Client: The target is an alkyl hydroperoxide reductase subunit C/thiol specific antioxidant domain-containing protein from Hyphomicrobiales.

Target sequence: MVLQMDSPAPPIQLENWLRGEPLTNFQPAKLYVVEFGQLGAEVTAMPHLMQLQEKYKDSGLEVVGIAADEDAPTAVEARTKLDAWLTEKCSHLNYRIAFDYTAEMYKLWRGPSFCVGVPTSFVVDRDGCIAFIGHPSQLGEVLPKVLNGSWPTSNKAKAADQERIATSEPLARGQALKKPIDDRFWAAVKLEDWKTALWAIEEASAVLPSWMVPRESSLQ

Starting minibinder: SEEERERKMKLLLKLYIAVDIMEERIKKIFRESSDKEEAERLINKILEQLQKRIARVREKALS

Predicted complex (target, then binder):
């Protein structure tokens, strides 16, 4: 099932909370921004989210930052690195931070929405349904409209979400098809198995058309 | 021989890079095109060119 505007928000499955009180359930009458990012690389994005948290705290906004795609060899090392970074760089942090080392939040949120990169923000409205999926730079426009009720009924918002899916699904499908082929190519080269390496190249070439089957509206 | 191994590796790496380059060209056409039929024509031309290169490398590296 595709995760999109008006979908029920997936559950929160996080074991590692670095800042703020752990969040286990979305609460009625609260507005959430769930933002996926590489925290060590997102030094410029966090001030914007902190400003939004402060601006809308009395309207029930709770920002949840989720560190993803950390490359440390263990969860303990990842936690230590992230905690040190947050202590040094983010002394004024006013929202929750967790990290998704096991990729459970990826499986529940990023995969089903065809998210191919970070940063990506999900807005969960007061009814527990997703109101927005996109780049956090759009949150300044989106949040007041969600709060006043005009965003969920907007035909423009619904059309934009469908365009996001149409653009992202072929790219996500292509990446998923290509990854195991790339792995097989490099393994074959390492073993000097040139026949297998060429077959991997042929397979990579053959899958290029499969992700180009666009929805007609995305090409118009 | 070492020379033959290097020749095969060079041919296959060059072809692998070409697949990546053509994928990026296809993505750019897909992303930027407003004309569905023109995009399909350009993409099919790229795929045809890639198949010809693969066939030449197969002959040189494995025949």
């Amino acid at each position: 099932m595709v995760l999109q505007m008006d979908s029920p928000a997936p559950p929160i499955q996080l074991e590692n909370w670095l800042r703020g009180e752990p969040l286990t359930n979305f609460q009625p009458a609260k507005l959430y921004v769930v933002e996926f990012g590489q925290l060590g690389a997102e030094v410029t994005a966090m001030p914007h989210l902190m400003q939004l948290q402060e601006k809308y705290k009395d309207s029930g906004l709770e920002v949840v930052g989720i560190a993803a795609d950390e490359d440390a060899p263990t969860a303990v090392e990842a936690r230590t690195k992230l905690d040190a970074w947050l202590t040094e760089k983010c002394s004024h942090l006013n929202y929750r931070i967790a990290f998704d080392y096991t990729a459970e939040m990826y499986k529940l949120w990023r995969g089903p929405s065809f998210c191919v990169g970070v940063p990506t923000s999900f807005v969960v409205d007061r009814d527990g349904c997703i109101a927005f999926i996109g780049h956090p730079s759009q949150l300044g426009e989106v949040l007041p409209k969600v709060l006043n009720g005009s965003w969920p009924t907007s035909n423009k918002a619904k059309a934009a979400d469908q365009e996001r899916i149409a653009t992202s699904e072929p790219l996500a499908r292509g990446q998923a098809l290509k990854k195991p082929i790339d792995d097989r190519f490099w393994a074959a080269v390492k073993l000097e198995d040139w026949k297998t390496a060429l077959w991997a190249i042929e397979e990579a070439s053959a899958v290029l058309p499969s992700w180009m089957v666009p929805r007609e509206s995305s090409l118009q | 021989s070492e020379e033959e191994r290097e020749r095969k590796m060079k041919l296959l790496l060059k072809l692998y890079i070409a697949v990546d380059i053509m994928e990026e060209r296809i993505k750019k056409i897909f992303r930027e095109s407003s004309d569905k039929e023109e995009a399909e024509r350009l993409i099919n031309k790229i795929l045809e060119q890639l198949q010809k290169r693969i066939a030449r490398v197969r002959e040189k590296a494995l025949s």

Consultant: Every structure and binding change here is a computed prediction, with nothing measured in the lab.

Client: Tell me whether the L13I mutant gains or loses affinity for the target.

Consultant: It gains predicted affinity and becomes the running best. In the binder's first helix, Leu13 rests against the target's Phe185 and Trp186, whereas Ile13 meets Trp186 and Val189. Branching nearer the backbone may suit this hydrophobic patch, even though binder Tyr16 loses its packing and hydrogen bond with Trp186.

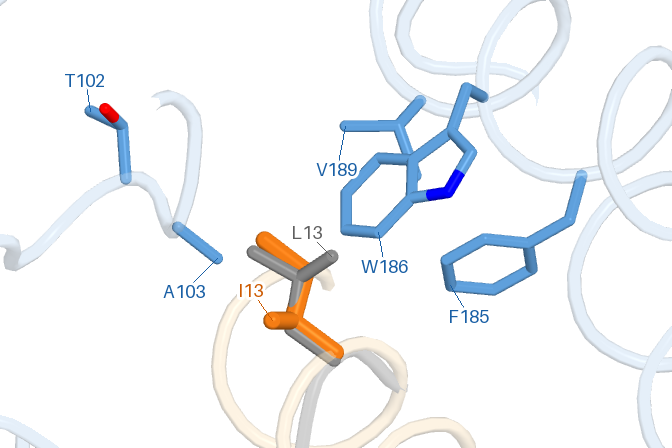
L13I, with the old side chain gray, the new one orange, and target residues including Phe185, Trp186 and Val189 blue. In every panel, a dashed line is a polar contact in that particular model; some don't hold up in repeat predictions, and the text doesn't count them.

Client: Does I17E hurt the binder's binding?

Consultant: No, predicted binding is essentially unchanged, so the running best stands. Binder Ile17 leans on the target's Tyr106, while glutamate finds no lasting partner. That contact appears dispensable here.

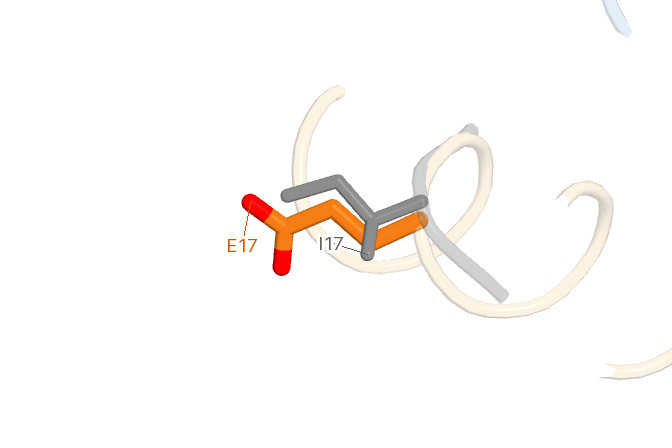
I17E, with no target residue near enough to be drawn.

Client: Give me a call on M9R: keep, cut, or indifferent?

Consultant: Indifferent; modelled binding is flat, and the binder retains Met9. Methionine lies against the target's Val189, Glu192 and Trp194. Arginine still meets Val189 and Trp194 and forms a salt bridge with Glu192, which may only repay the cost of partly burying a charge.

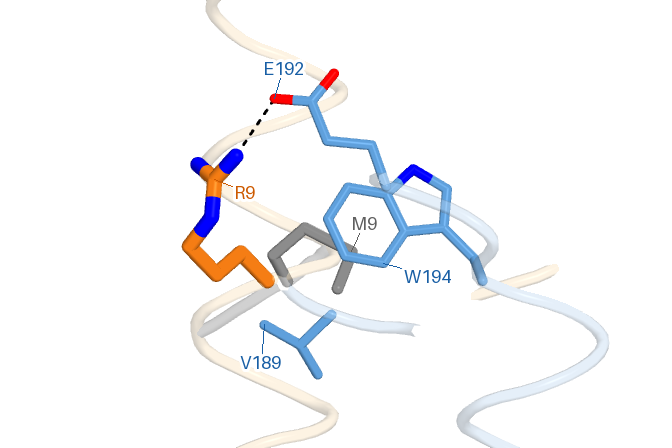
M9R beside target Val189, Glu192 and Trp194.

Client: Does the I13F mutant gain or lose affinity?

Consultant: It loses a great deal of predicted affinity. Binder Ile13 reaches the target's Trp186 and Val189, but phenylalanine holds only Trp186. Binder Met9 also parts from target Val189 and Glu192, although binder Tyr16 regains Trp186. The ring is probably the wrong shape for this spot, and Ile13 stays.

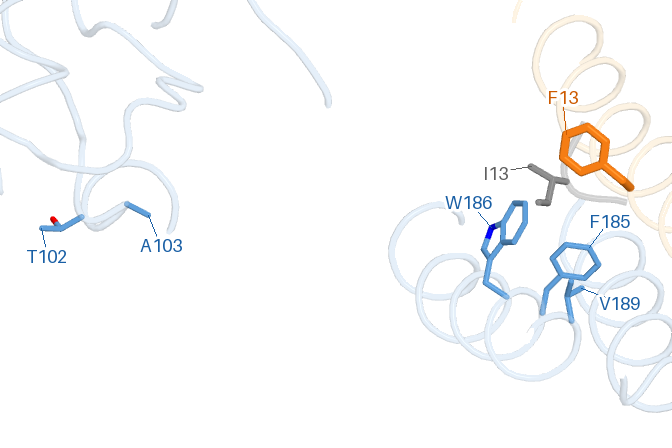
I13F near target Phe185, Trp186 and Val189.

Client: Does K27L hurt binding?

Consultant: No, it is predicted to help, and it joins L13I in the running best. Late in the binder's first helix, Lys27 touches the target's Pro170 and hydrogen-bonds to the backbone of its Ser168. Leucine gives up that bond and settles against both Pro170 and Leu171, suggesting that this target surface prefers a nonpolar partner.

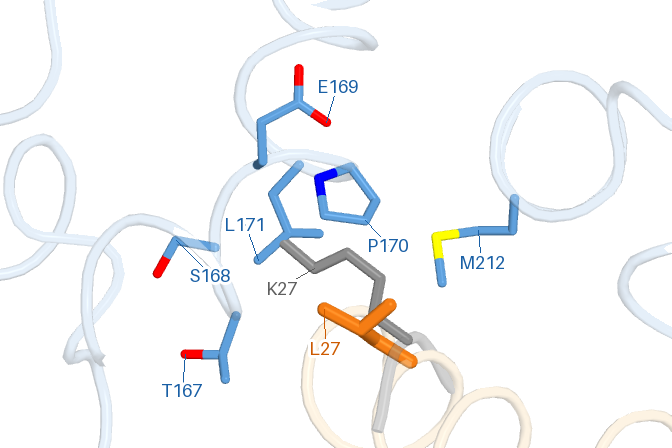
K27L alongside target Ser168, Pro170 and Leu171.

Client: What is your call on M9R in this running best: keep, cut, or indifferent?

Consultant: Cut; computed binding worsens. Binder Met9 now touches the target's Tyr101 as well as Val189 and Trp194. Arginine again bridges to target Glu192 but lacks the Tyr101 contact, and binder Ile13 loses target Thr102. Methionine seems to have more to lose in this background, which could explain why a previously neutral substitution now costs something.

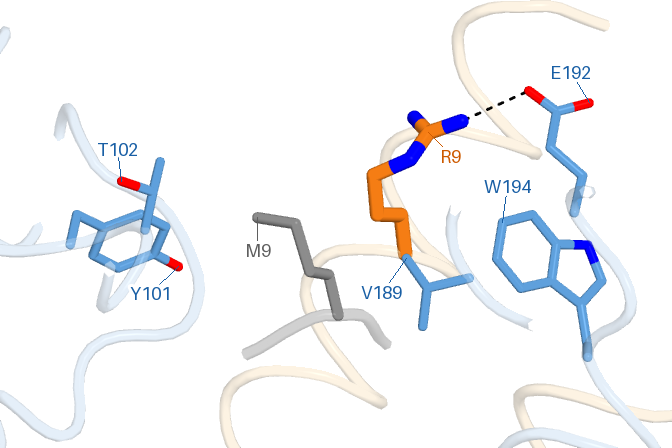
M9R among target Tyr101, Val189, Glu192 and Trp194.

Client: Tell me whether R5F+E6Y+Y16V+L50H gains or loses affinity.

Consultant: Predicted affinity falls sharply, and the mutant cannot be placed reliably on the target. In the running best, binder Arg5 forms a salt bridge with target Glu192, and binder Glu6 hydrogen-bonds to the backbone of target Ala75. Binder Tyr16 bonds to the target's Asp182 amid its Phe185, Trp186 and Ile201, while Leu50, on the binder's second helix, meets target Ser205. With all these changed together, no single substitution can take the blame.

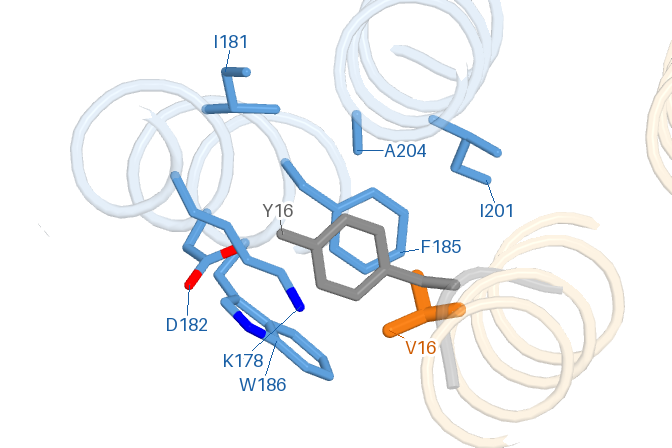
Y16V from this mutant, overlaid on the earlier pose near target Asp182, Phe185, Trp186 and Ile201.

Client: Does L15S hurt binding?

Consultant: Yes, it hurts modelled binding badly. Binder Leu15 sits against the target's Ile201, which serine only grazes, and the binder shifts position. A small polar side chain probably cannot cover that hydrophobic surface, so Leu15 stays.

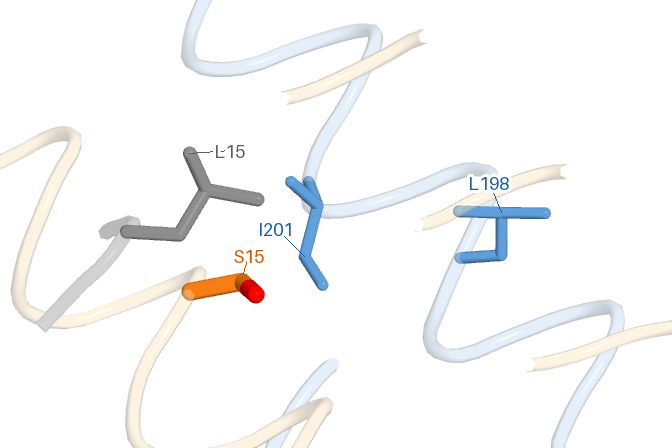
L15S next to target Leu198 and Ile201.

Client: Give me a call on K10M: keep, cut, or indifferent?

Consultant: Cut; predicted binding is far weaker. Binder Lys10 forms a salt bridge with the target's Glu70, hydrogen-bonds to its backbone and touches target Tyr101. Methionine lies against Tyr101 and neighbouring Thr102 but can make neither polar interaction. This acidic loop appears to want a positively charged hydrogen-bond donor.

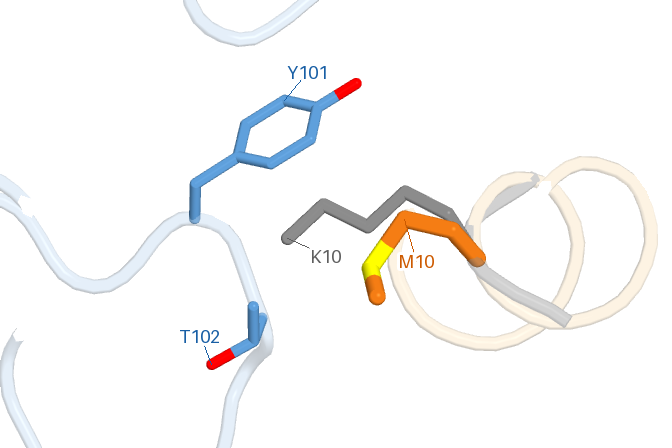
K10M beside target Tyr101 and Thr102.

Client: Does the D20S mutant gain or lose affinity?

Consultant: It is expected to lose heavily, so the binder keeps Asp20. Aspartate hydrogen-bonds to the target's Tyr106 and pairs with the charge of its Lys178. Serine holds no consistent contact, and the binder moves. It likely lacks both the reach and the charge this site needs.

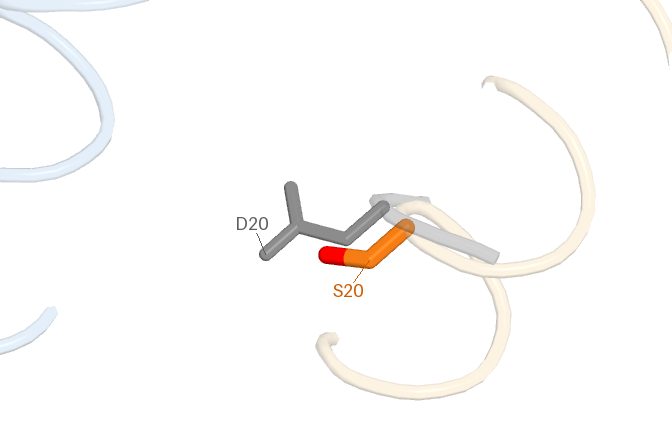
D20S, with no target residue close enough to appear.

Client: Does M9E+I13V+L27R+I43A hurt binding?

Consultant: Yes, predicted binding suffers greatly, and none of these is carried forward. Binder position 9 loses target Tyr101, and position 13 trades target Thr102 for Phe185. Binder Arg27 leaves the target's Pro170 and Leu171 for Trp211, while Ala43, in the binder's second helix, picks up target Met212. Putting charges on nonpolar patches may contribute, but the effects cannot be separated.

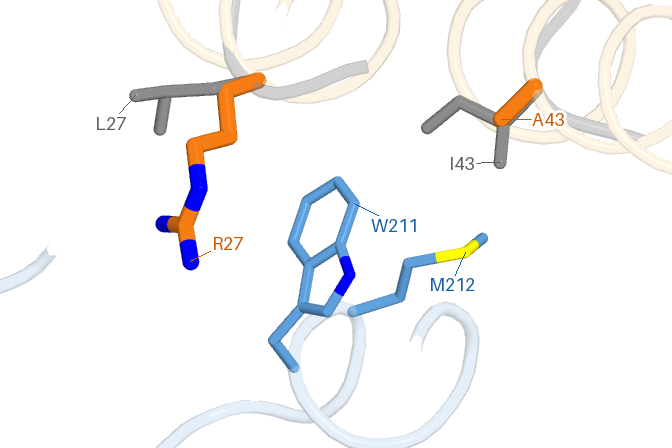
L27R+I43A from this mutant, with target Trp211 and Met212.

Client: Keep, cut, or indifferent on Y16L?

Consultant: Indifferent; computed binding is flat, and the binder retains Tyr16. Leucine drops the hydrogen bond to the target's Asp182 yet still fits against its Phe185, Trp186 and Ile201. Hydrophobic packing may therefore matter more here than the hydroxyl. The earlier valine came with other substitutions, so it cannot tell us how small this side chain can be.

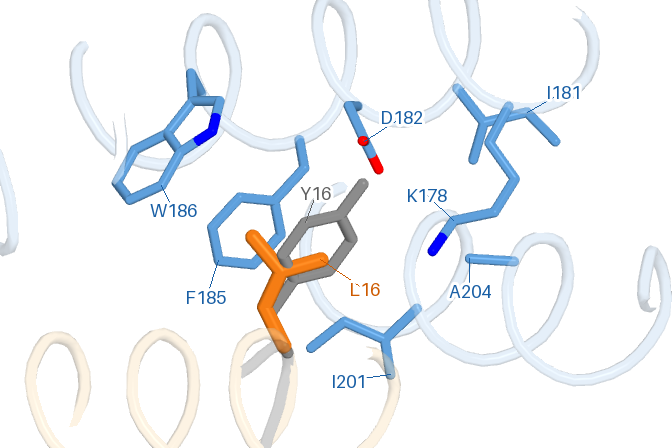
Y16L among target Asp182, Phe185, Trp186 and Ile201.

Client: Tell me whether L12W gains or loses affinity.

Consultant: It loses predicted affinity by a wide margin. Binder Leu12 nestles among the target's Phe185, Trp194, Leu198 and Ile201. With tryptophan, no dependable bound arrangement emerges, plausibly because its rings overfill that pocket. Leu12 stays.

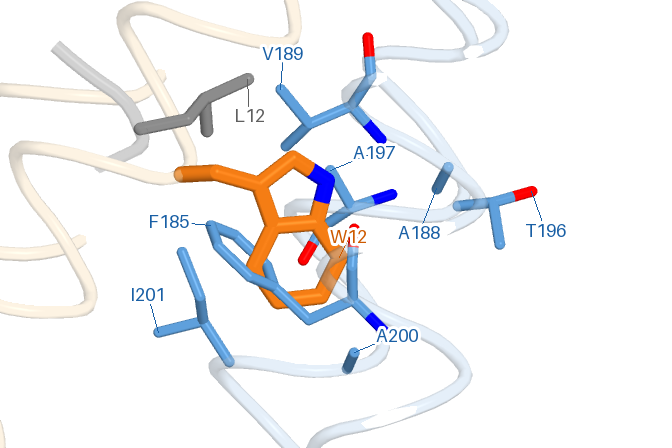
L12W overlaid on the earlier pose, near target Phe185, Val189, Ala197 and Ile201.

Client: Does E3A+K10R+E24L+F30V hurt binding?

Consultant: No, it improves predicted binding, and the whole set enters the running best. Binder Ala3 removes a negative charge near the target's Glu77. Binder Arg10 lacks lysine's salt bridge but hydrogen-bonds to the backbones of target Glu70 and Tyr101. Binder Leu24 rests on the target's Val116 and Leu171, where glutamate only skimmed the surface, while position 30 makes a glancing contact before and after. Less repulsion, backbone bonding and added packing could each help, but none is tested alone.

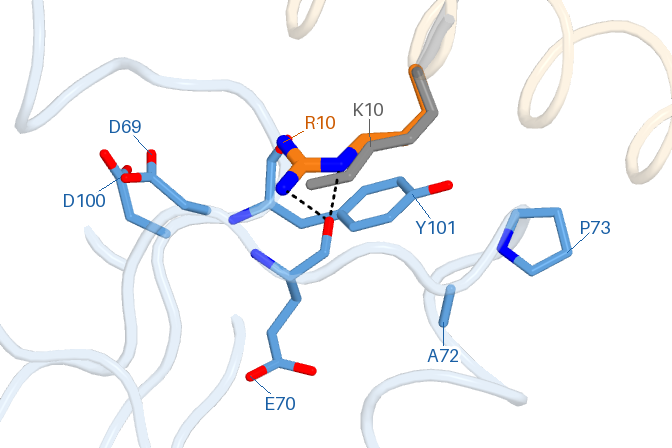
K10R from this mutant, near target Asp69, Glu70, Asp100 and Tyr101.

Client: Give me a call on V30R: keep, cut, or indifferent?

Consultant: Indifferent; modelled binding is about the same, so Val30 stays in the binder. Valine just brushes the target's Trp211, while arginine lies against its Met212. The added contact brings no evident benefit, perhaps because it sits at the rim of the interface.

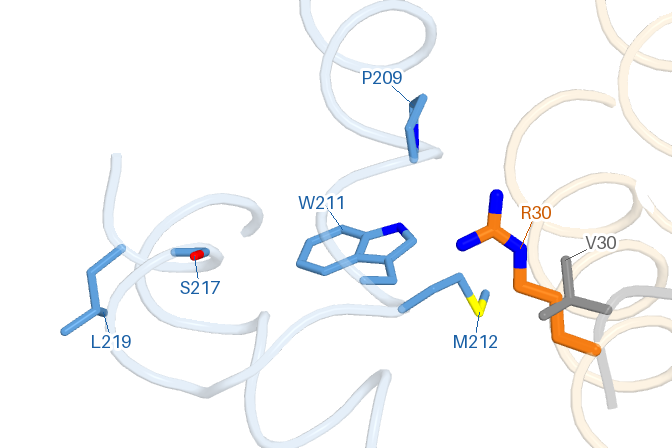
V30R near target Pro209, Trp211 and Met212.

Client: Which design comes out best overall?

Consultant: The one carrying E3A+K10R+L13I+E24L+K27L+F30V, which is predicted to bind far better than the start.

Its sequence: SEAERERKMRLLIKLYIAVDIMELRILKIVRESSDKEEAERLINKILEQLQKRIARVREKALS

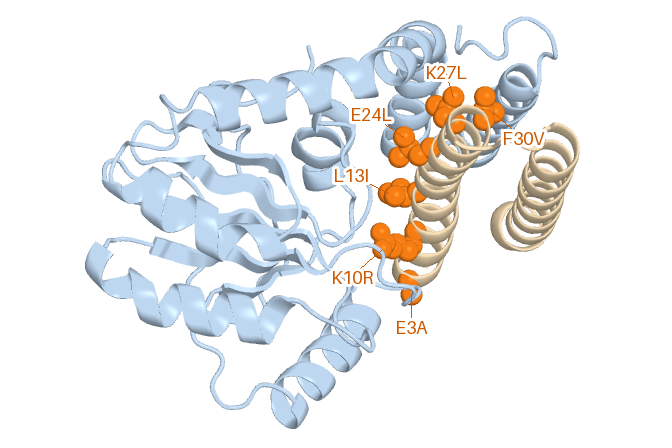
The final complex, with the target pale blue, the binder pale orange and side chains that differ from the start as orange spheres.

Client: What does this target want from a binder?

Consultant: The predictions favor a first helix with well-fitted hydrophobic side chains: Met9, Leu12, Ile13, Leu15 and tyrosine or leucine at 16, against the target's Phe185, Trp186, Val189, Trp194 and Ile201. Farther along, they favor binder Leu27, and possibly Leu24, near target Leu171. The binder's second helix adds packing through Leu47, Ile54 and Leu62, though these are not varied.

They also favor polar anchors: lysine or arginine at binder position 10 for the target's Glu70 loop, and aspartate at 20 for its Tyr106 and Lys178. Binder positions 17 and 30 look more tolerant.

In the binder, the predictions argue against bulky aromatics at 12 or 13, a small polar residue at 15, removing the charge at 10 or 20, and trading Met9's packing for a salt bridge.